Our target is a ChbG/HpnK family deacetylase from Acinetobacter. The site centres on its first strand, with a helix on one side and a run of loops on the other.

Here is the target sequence: MAKVCYCADDFAMNAEISDAIIQLIEQGALQATSCMTQSDLWETAAAKLKPFSDRVDIGLHLNLTHTFASGNLVFPLPMLIVRAWSASLNRELITQCIEEQWDLFVSVLGKQPDFIDGHQHIHQFPFIRDILLQLLKEKKFTGWIRNLQQPINPPPYRFKTRMLSALGSNSLASVHDKFHRTLILSGFCLLKIAKISL

And here is the starting minibinder, 77 residues long: MKKWLAIDKDGNVYDVITPDDSDSPEVAEDVEVYPLSSEAARGRRIIARILEEKGLKIPVFVRRDGDRLNIFIDFLQ

Backbone model:
């Protein structure tokens, strides 16, 4: 019998998606959800999510490609891909953007994210991945990072999936494995990582 | 009745139902099938019902980790 873990992305992106995710959690259908903390709905949506913190993993859904009313930093995805591969992004600006999203998560939910992923999988892009991993080390992060290597999925994702593999999901897995080794020192983090990866 | 998650060569995800005594569903050779626990099958029904009620068309992103399937619901494309 296959064990299934259901994760819903894009919590707080809009009211309809957020309400759907809450209903799915209430019905016991989801094990995880990741949040877009730059949304002007974030505080209101998070208040509905917070009571479920012991029942589901609540992650940070990093965003660099979707525009919110807050005037957040945004890149068109093709440009972001090219600049990440050529290391032509502003490191300080990207770091500040990621830290702001993290701080919005922590200030509203009162805890660190249980996991990290990225809208359009940006967390696996070179350059961005390296900044993220350094920040997670500085924050003493003990959660997990979503790995999208080798999905078995629908055609609309095949090109994007192959691009993600080429853009360093293998490199992320290698650095992610080193990051997991660092977390093993607590023993508890190893057990958490093993459950999520299974 | 047993429920199976089927994934065709094009990556389309659908359900197959068989009698309880069936060892495998009758599907095309290039279709991968995964037997679902009753809990996983219930979760799929709930997800399909609620998303249909809200008019949300949801791509599903599936990653296999040994005997586990991680299914991601990505509302933004």
């Amino acid at each position: 019998m296959a064990k299934v873990c259901y994760c819903a992305d894009d919590f707080a992106m809009n009211a309809e998606i957020s309400d759907a995710i809450i209903q799915l959690i209430e019905q016991g259908a989801l094990q995880a959800t990741s949040c877009m903390t730059q949304s002007d709905l974030w505080e209101t949506a998070a208040a509905k999510l917070k009571p479920f913190s012991d029942r589901v993993d609540i992650g940070l859904h990093l965003n660099l490609t979707h525009t919110f009313a807050s005037g957040n930093l945004v890149f068109p995805l093709p440009m972001l891909i090219v600049r990440a591969w050529s290391a032509s992004l502003n490191r300080e600006l990207i770091t500040q953007c990621i830290e702001e999203q993290w701080d919005l998560f922590v200030s509203v939910l009162g805890k660190q994210p249980d996991f990290i992923d990225g809208h359009q999988h940006i967390h696996q892009f070179p350059f961005i991945r390296d900044i993220l991993l350094q920040l997670l080390k500085e924050k003493k992060f003990t959660g997990w990072i979503r790995n999208l290597q080798q999905p078995i999925n629908p055609p609309p994702y095949r090109f994007k999936t192959r691009m993600l593999s080429a853009l360093g999901s293998n490199s992320l897995a290698s650095v992610h494995d080193k990051f997991h080794r660092t977390l093993i020192l607590s023993g508890f983090c190893l057990l958490k990582i093993a459950k999520i990866s299974l | 009745m047993k429920k199976w998650l089927a994934i065709d060569k094009d990556g389309n995800v659908y359900d197959v139902i068989t009698p309880d005594d069936s060892d495998s569903p009758e599907v095309a050779e290039d279709v991968e099938v995964y037997p679902l626990s009753s809990e996983a099958a219930r979760g799929r029904r709930i997800i399909a019902r609620i998303l249909e009620e809200k008019g949300l068309k949801i791509p599903v992103f599936v990653r296999r980790d040994g005997d586990r399937l991680n299914i991601f619901i990505d509302f933004l494309q």

Every structure and every change in binding was predicted by computation, and none was confirmed by measurement.

At the start, the binder's fifth strand paired with the target's first, through backbone hydrogen bonds from binder L69, I71 and I73. Its helix lay against target Y6 and L24, and its fourth strand met the target loop around I152. Each step made substitutions in the best binder so far, which I'll call the parent sequence.

Step one was I to Q at position 47 with R to Q at position 63. The predicted call: better. In the helix, binder Q47 still touched target Y6 and L24, and now hydrogen-bonded to the backbone of A29. On the fourth strand, binder Q63 bonded to the backbones of target N147 and Q149, where arginine had bonded only to Q149. Amides suit exposed backbone, so either might have helped. Both were carried forward.

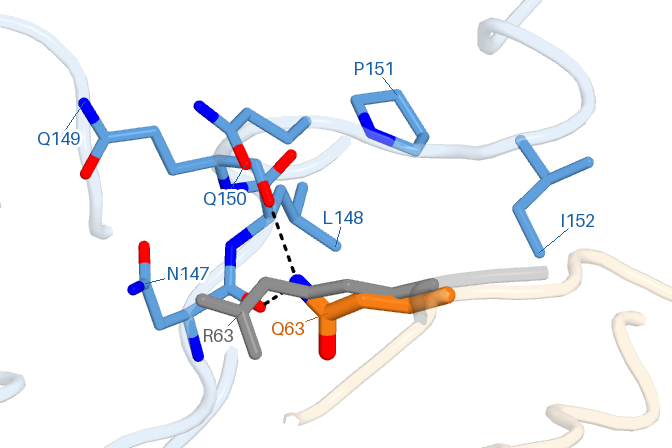
R to Q at position 63, old side chain gray and new orange, with target residues including N147 and Q149 in blue. In every panel, a dashed line is a polar contact in that particular model; the text counts only contacts that most of the models share.

With the parent sequence as the baseline, I to K at position 7, R to N at position 64 and L to R at position 76 lowered predicted affinity. Binder strand positions 7 and 64 both let go of target I152, loop position 76 left target H119, and the binder shifted. Uncovering the hydrophobic I152 may have been part of the cost.

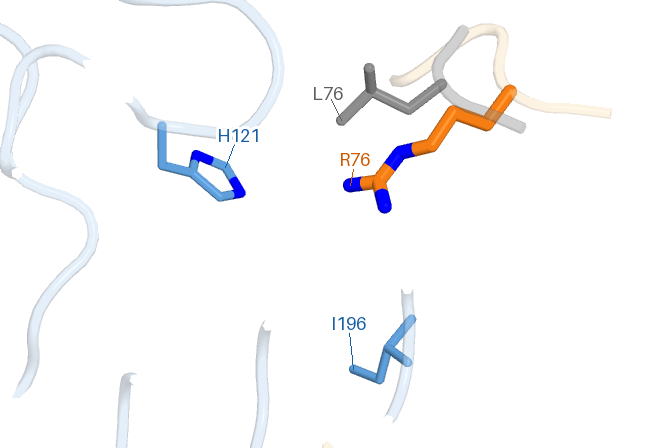
L to R at position 76 near target H121 and I196, with the old binder laid onto the new pose.

Against the parent sequence, L to G at position 36 lost heavily on predicted affinity. This loop leucine had only grazed target M1, A2 and V4, yet the variant could not be placed reliably. Such light contacts don't explain that; perhaps glycine loosened the binder's own fold.

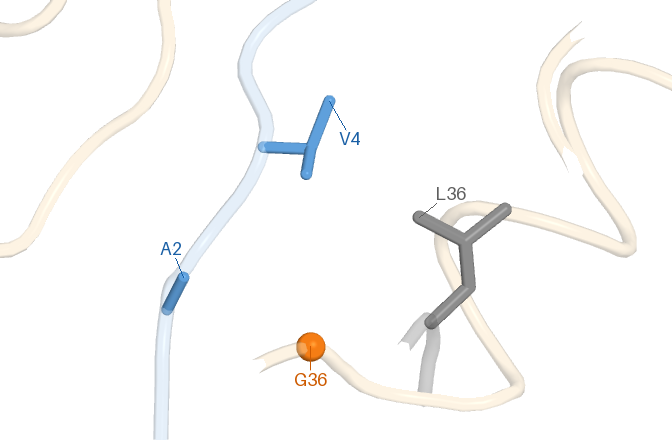
L to G at position 36, beside target A2 and V4.

Next came R to P at position 44 with F to M at position 61, and the prediction was much weaker binding. Binder R44 had rested on target Y6, and binder F61 on the target loop around P151. No dependable arrangement emerged for the variant. Proline may have disrupted the helix, though its effect was not isolated.

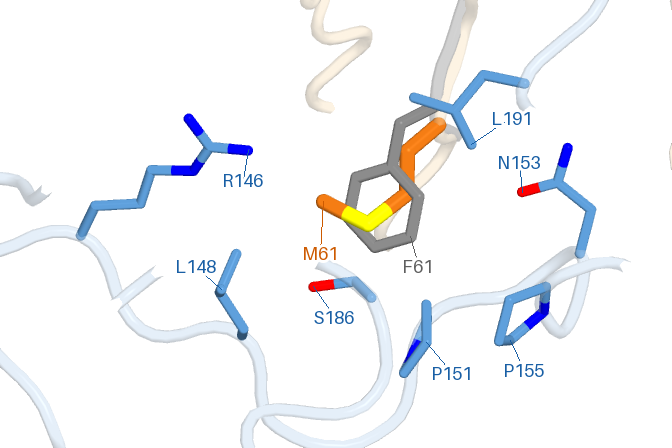
F to M at position 61, with target L148, P151, N153 and P155.

For R to K at position 44, I to L at position 73 and F to A at position 75, the computed call was far worse. The binder moved, and its K44 scarcely reached target Y6. Position 73 lost its backbone pairing with target C7 and D9, while the small alanine gave up phenylalanine's hold on target I17 and I21. That end of the interface seemed to have lost its anchors.

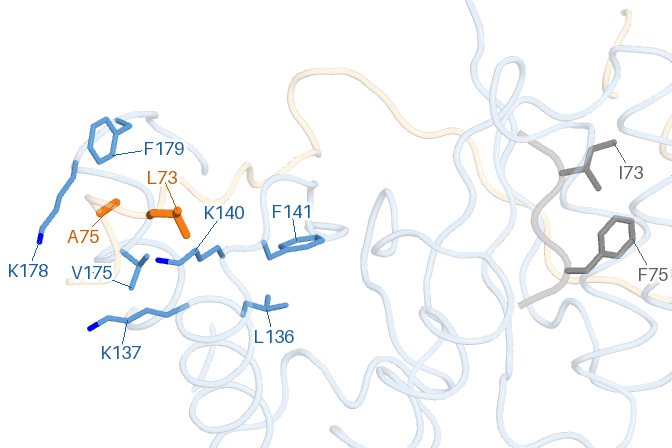
I to L at position 73 and F to A at position 75 near target L136, K137 and F141, with the old binder overlaid on the new pose.

Relative to the parent sequence, F to E at position 61 raised predicted affinity. On the fourth strand, phenylalanine had touched target L148, P151, N153 and P155. Glutamate kept P151 and formed a salt bridge with target R146, so pairing that charge was apparently worth more than broad nonpolar contact. This became the parent sequence.

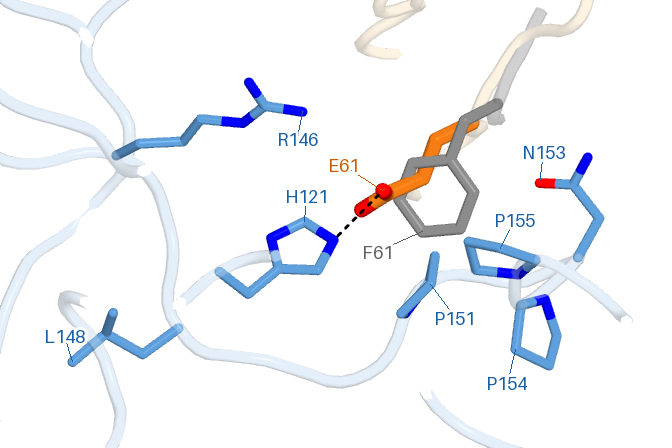
F to E at position 61, with target R146 and P151.

Against that new parent, R to Q at position 42 with Q to L at position 47 lost badly on modelled affinity. Both helix positions gave up hydrogen bonds to the target backbone, at Q27 and A29 respectively, and the binder shifted, although leucine still touched target Y6 and L24. The loss could not be assigned to either substitution alone.

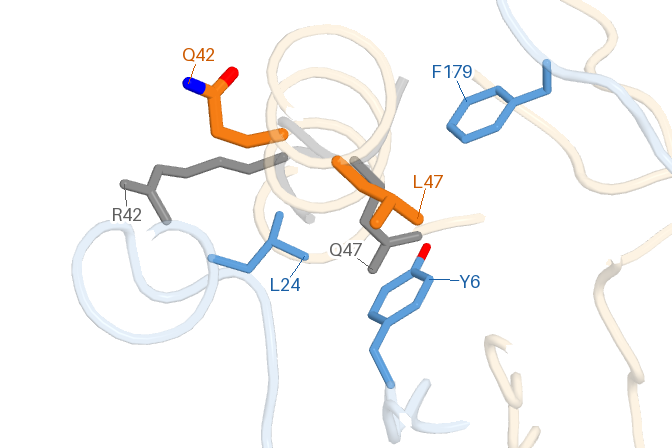
Q to L at position 47 and R to Q at position 42, with target Y6 and L24 and the old binder laid onto the new pose.

Then came Y to F at position 34 with L to P at position 36, predicted to do little to binding. As the binder resettled, position 34 on its third strand moved from target I152 to M1, A2 and V4, while the proline made no lasting contact. Gains and losses may have cancelled, and the parent sequence stayed.

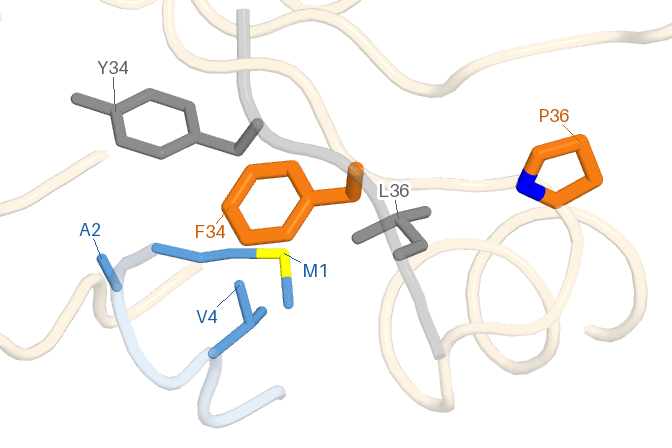
Y to F at position 34 and L to P at position 36 near target M1, A2 and V4, with the old binder overlaid on the new pose.

For D to N at position 67, L to F at position 69 and I to V at position 71, the predicted call was far worse. The fifth strand kept its backbone pairing, and binder N67 even added a bond to target K3. But the shorter valine lost target V4, and the binder shifted. Side-chain fit along this strand probably mattered alongside the hydrogen bonds.

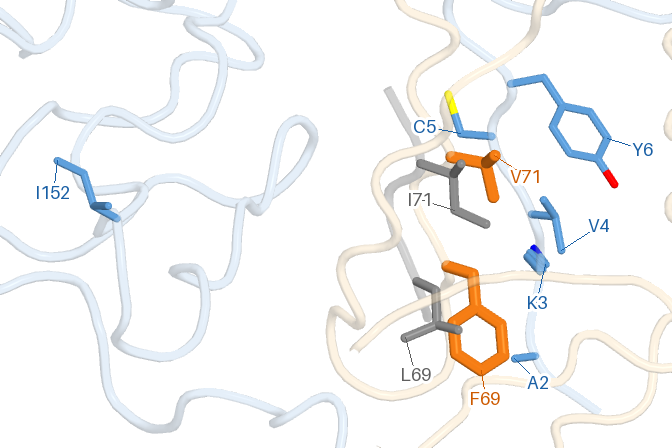
L to F at position 69 and I to V at position 71, along target A2 through Y6.

With the parent sequence as the baseline, E to D at position 39 and L to F at position 56 left predicted affinity about level. Neither acid at helix position 39 held the target steadily. The larger ring at loop position 56 kept target E16 and I17 and added A20, while binder K54 lost target D19. Neither substitution was kept.

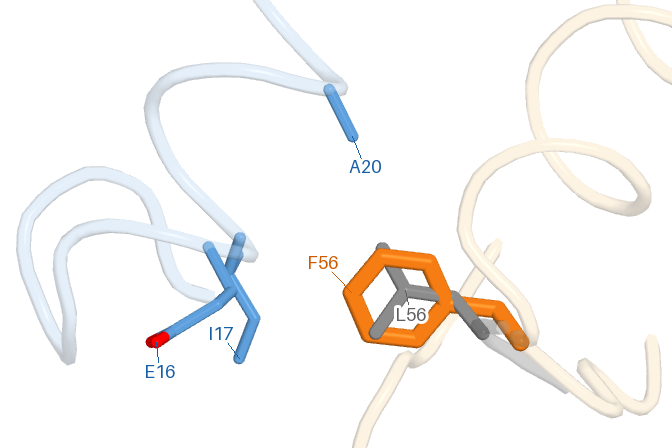
L to F at position 56, with target E16, I17 and A20.

Against the parent sequence, E to H at position 61 lost on predicted affinity. Histidine still touched target P151, but the salt bridge to target R146 was gone. Glutamate had now beaten both phenylalanine and histidine in single substitutions, which pointed to negative charge as the useful property here.

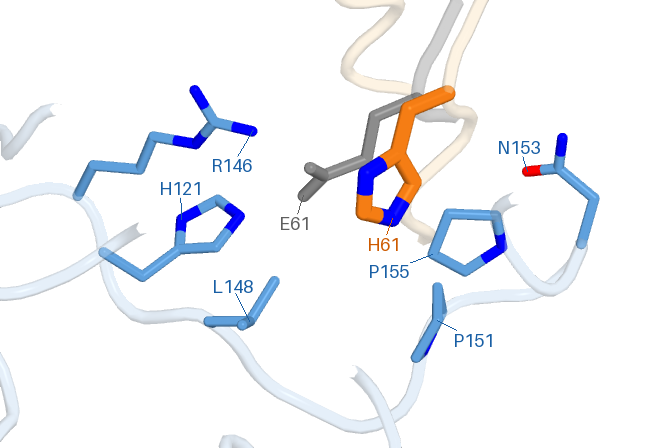
E to H at position 61, with target R146 and P151.

The next step combined P to E at position 19, S to A at position 37 and Q to I at position 47, and it enhanced predicted binding. Loop position 19 stayed off the interface. In another loop, binder A37 kept serine's backbone bond to target A2 and added contact with target M1 and K3. The restored isoleucine lay against target Y6 and L24 without bonding to A29, so that bond was evidently dispensable here. All three were carried forward, with the credit unresolved.

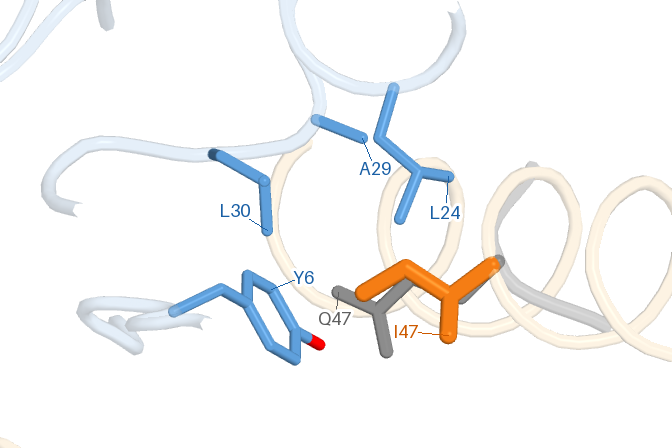
Q to I at position 47, with target Y6, L24 and A29.

P to L at position 35 with K to L at position 54 drew a computed call of far worse. Third-strand position 35 kept its contacts with target M1 and A2, while helix position 54 kept target A20 but lost D19. Removing a positive charge near that aspartate may have hurt, as may losing proline's rigidity.

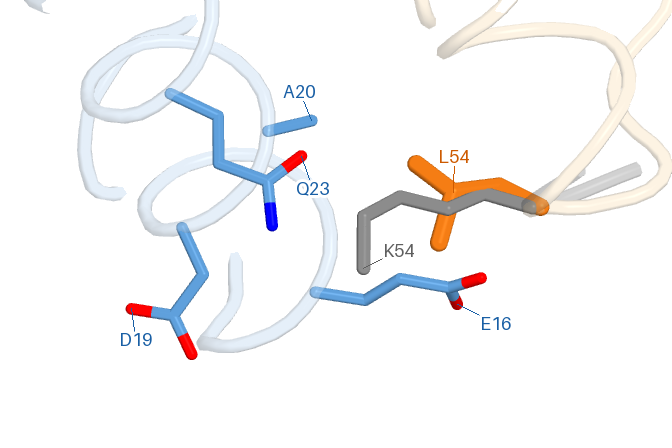
K to L at position 54, with target D19 and A20.

Compared with the parent sequence, R to I at position 44, I to T at position 50 and L to I at position 69 sharply lowered predicted affinity. Binder T50 gained a hydrogen bond to target Q27, and position 69 kept its pairing. However, binder positions 44 and 37 lost their backbone bonds to target Y6 and A2, which may have outweighed the gain.

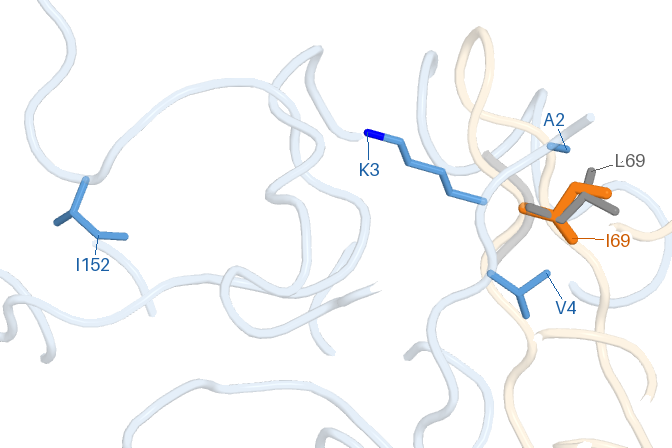
L to I at position 69, with target A2, K3 and V4.

Against the parent sequence, Q to N at position 63 with L to V at position 69 lost by a wide margin on predicted affinity. Binder Q63 had bonded to target N147 and Q149, and binder L69 had touched target A2. Both replacements were shorter and may have fallen short of those partners, but the variant's placement was too uncertain to tell.

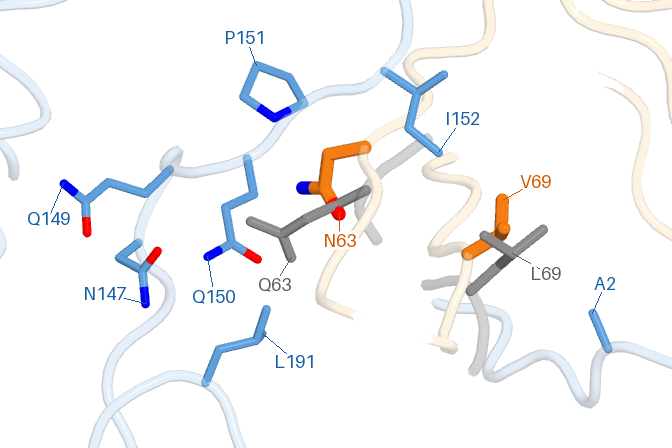
Q to N at position 63 and L to V at position 69, laid onto the earlier design's pose near target A2, N147 and Q149.

Then P to K at position 35 was tried alone, and it reduced predicted binding. Lysine kept proline's contacts with target M1 and A2, so local contacts didn't explain the drop. Further away, binder R44 stopped leaning on target Y6, and binder K54 left target D19. Proline may have helped hold the binder's shape.

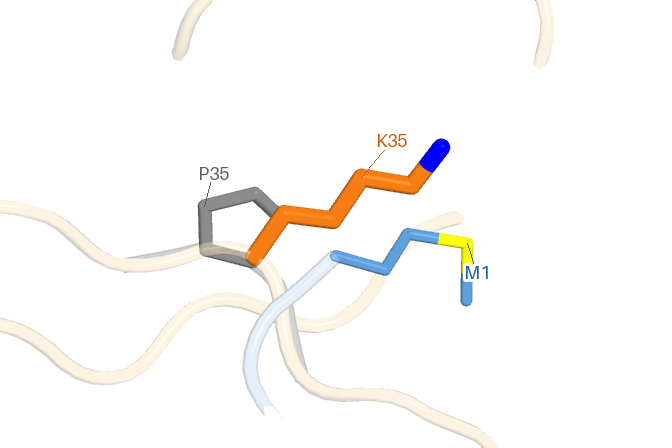
P to K at position 35, beside target M1.

For Q to G at position 77, the predicted call was worse. This terminal residue only brushed target H119 and Q120, before and after. Binder R64 did lose target I152, but the contacts offered no clear link between that and the glycine.

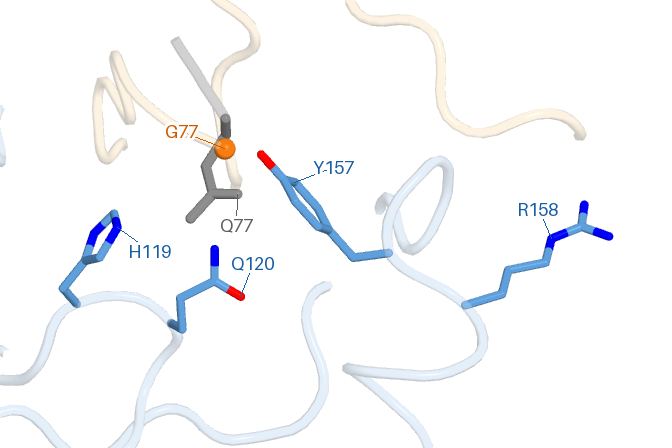
Q to G at position 77, with target H119 and Q120.

The best design overall came from step twelve and was predicted to bind far better than the start, with a confidently modelled interface. It carried E19, A37, E61 and Q63, with position 47 back at isoleucine.

Here is its sequence: MKKWLAIDKDGNVYDVITEDDSDSPEVAEDVEVYPLASEAARGRRIIARILEEKGLKIPVEVQRDGDRLNIFIDFLQ

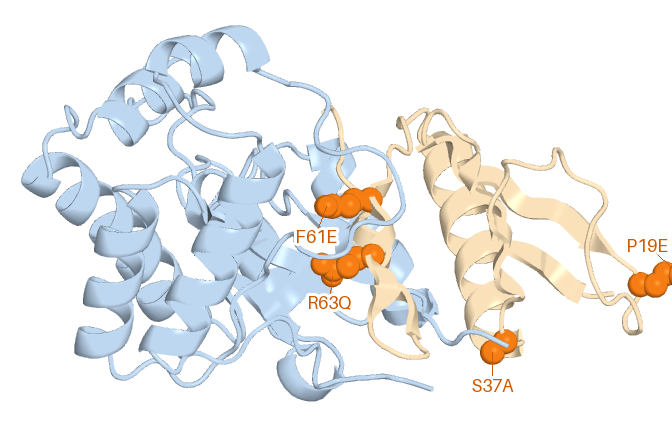
The whole final complex, target pale blue and binder pale orange, with side chains that differ from the start as orange spheres.

So what did this target want? The predictions favored a binder strand paired with target K3 through D9, carrying hydrophobic L69, I71 and I73, followed by aromatic F75 against target I17 and I21. They favored binder I47 and I50 over target L24, though glutamine also served at 47, with binder R42, R44 and K54 retained near target Q27, Y6 and D19. The clearest preference was an acid at binder position 61 facing target R146. Glutamine at 63, bonding to loop backbone, and alanine at 37 were favored only alongside other substitutions.

The predictions argued against glycine at binder positions 36 and 77, histidine at 61 and replacing P35. Less certainly, since the substitutions came in groups, they also disfavored proline in the helix, reshaping the paired strand's side chains and uncovering target I152.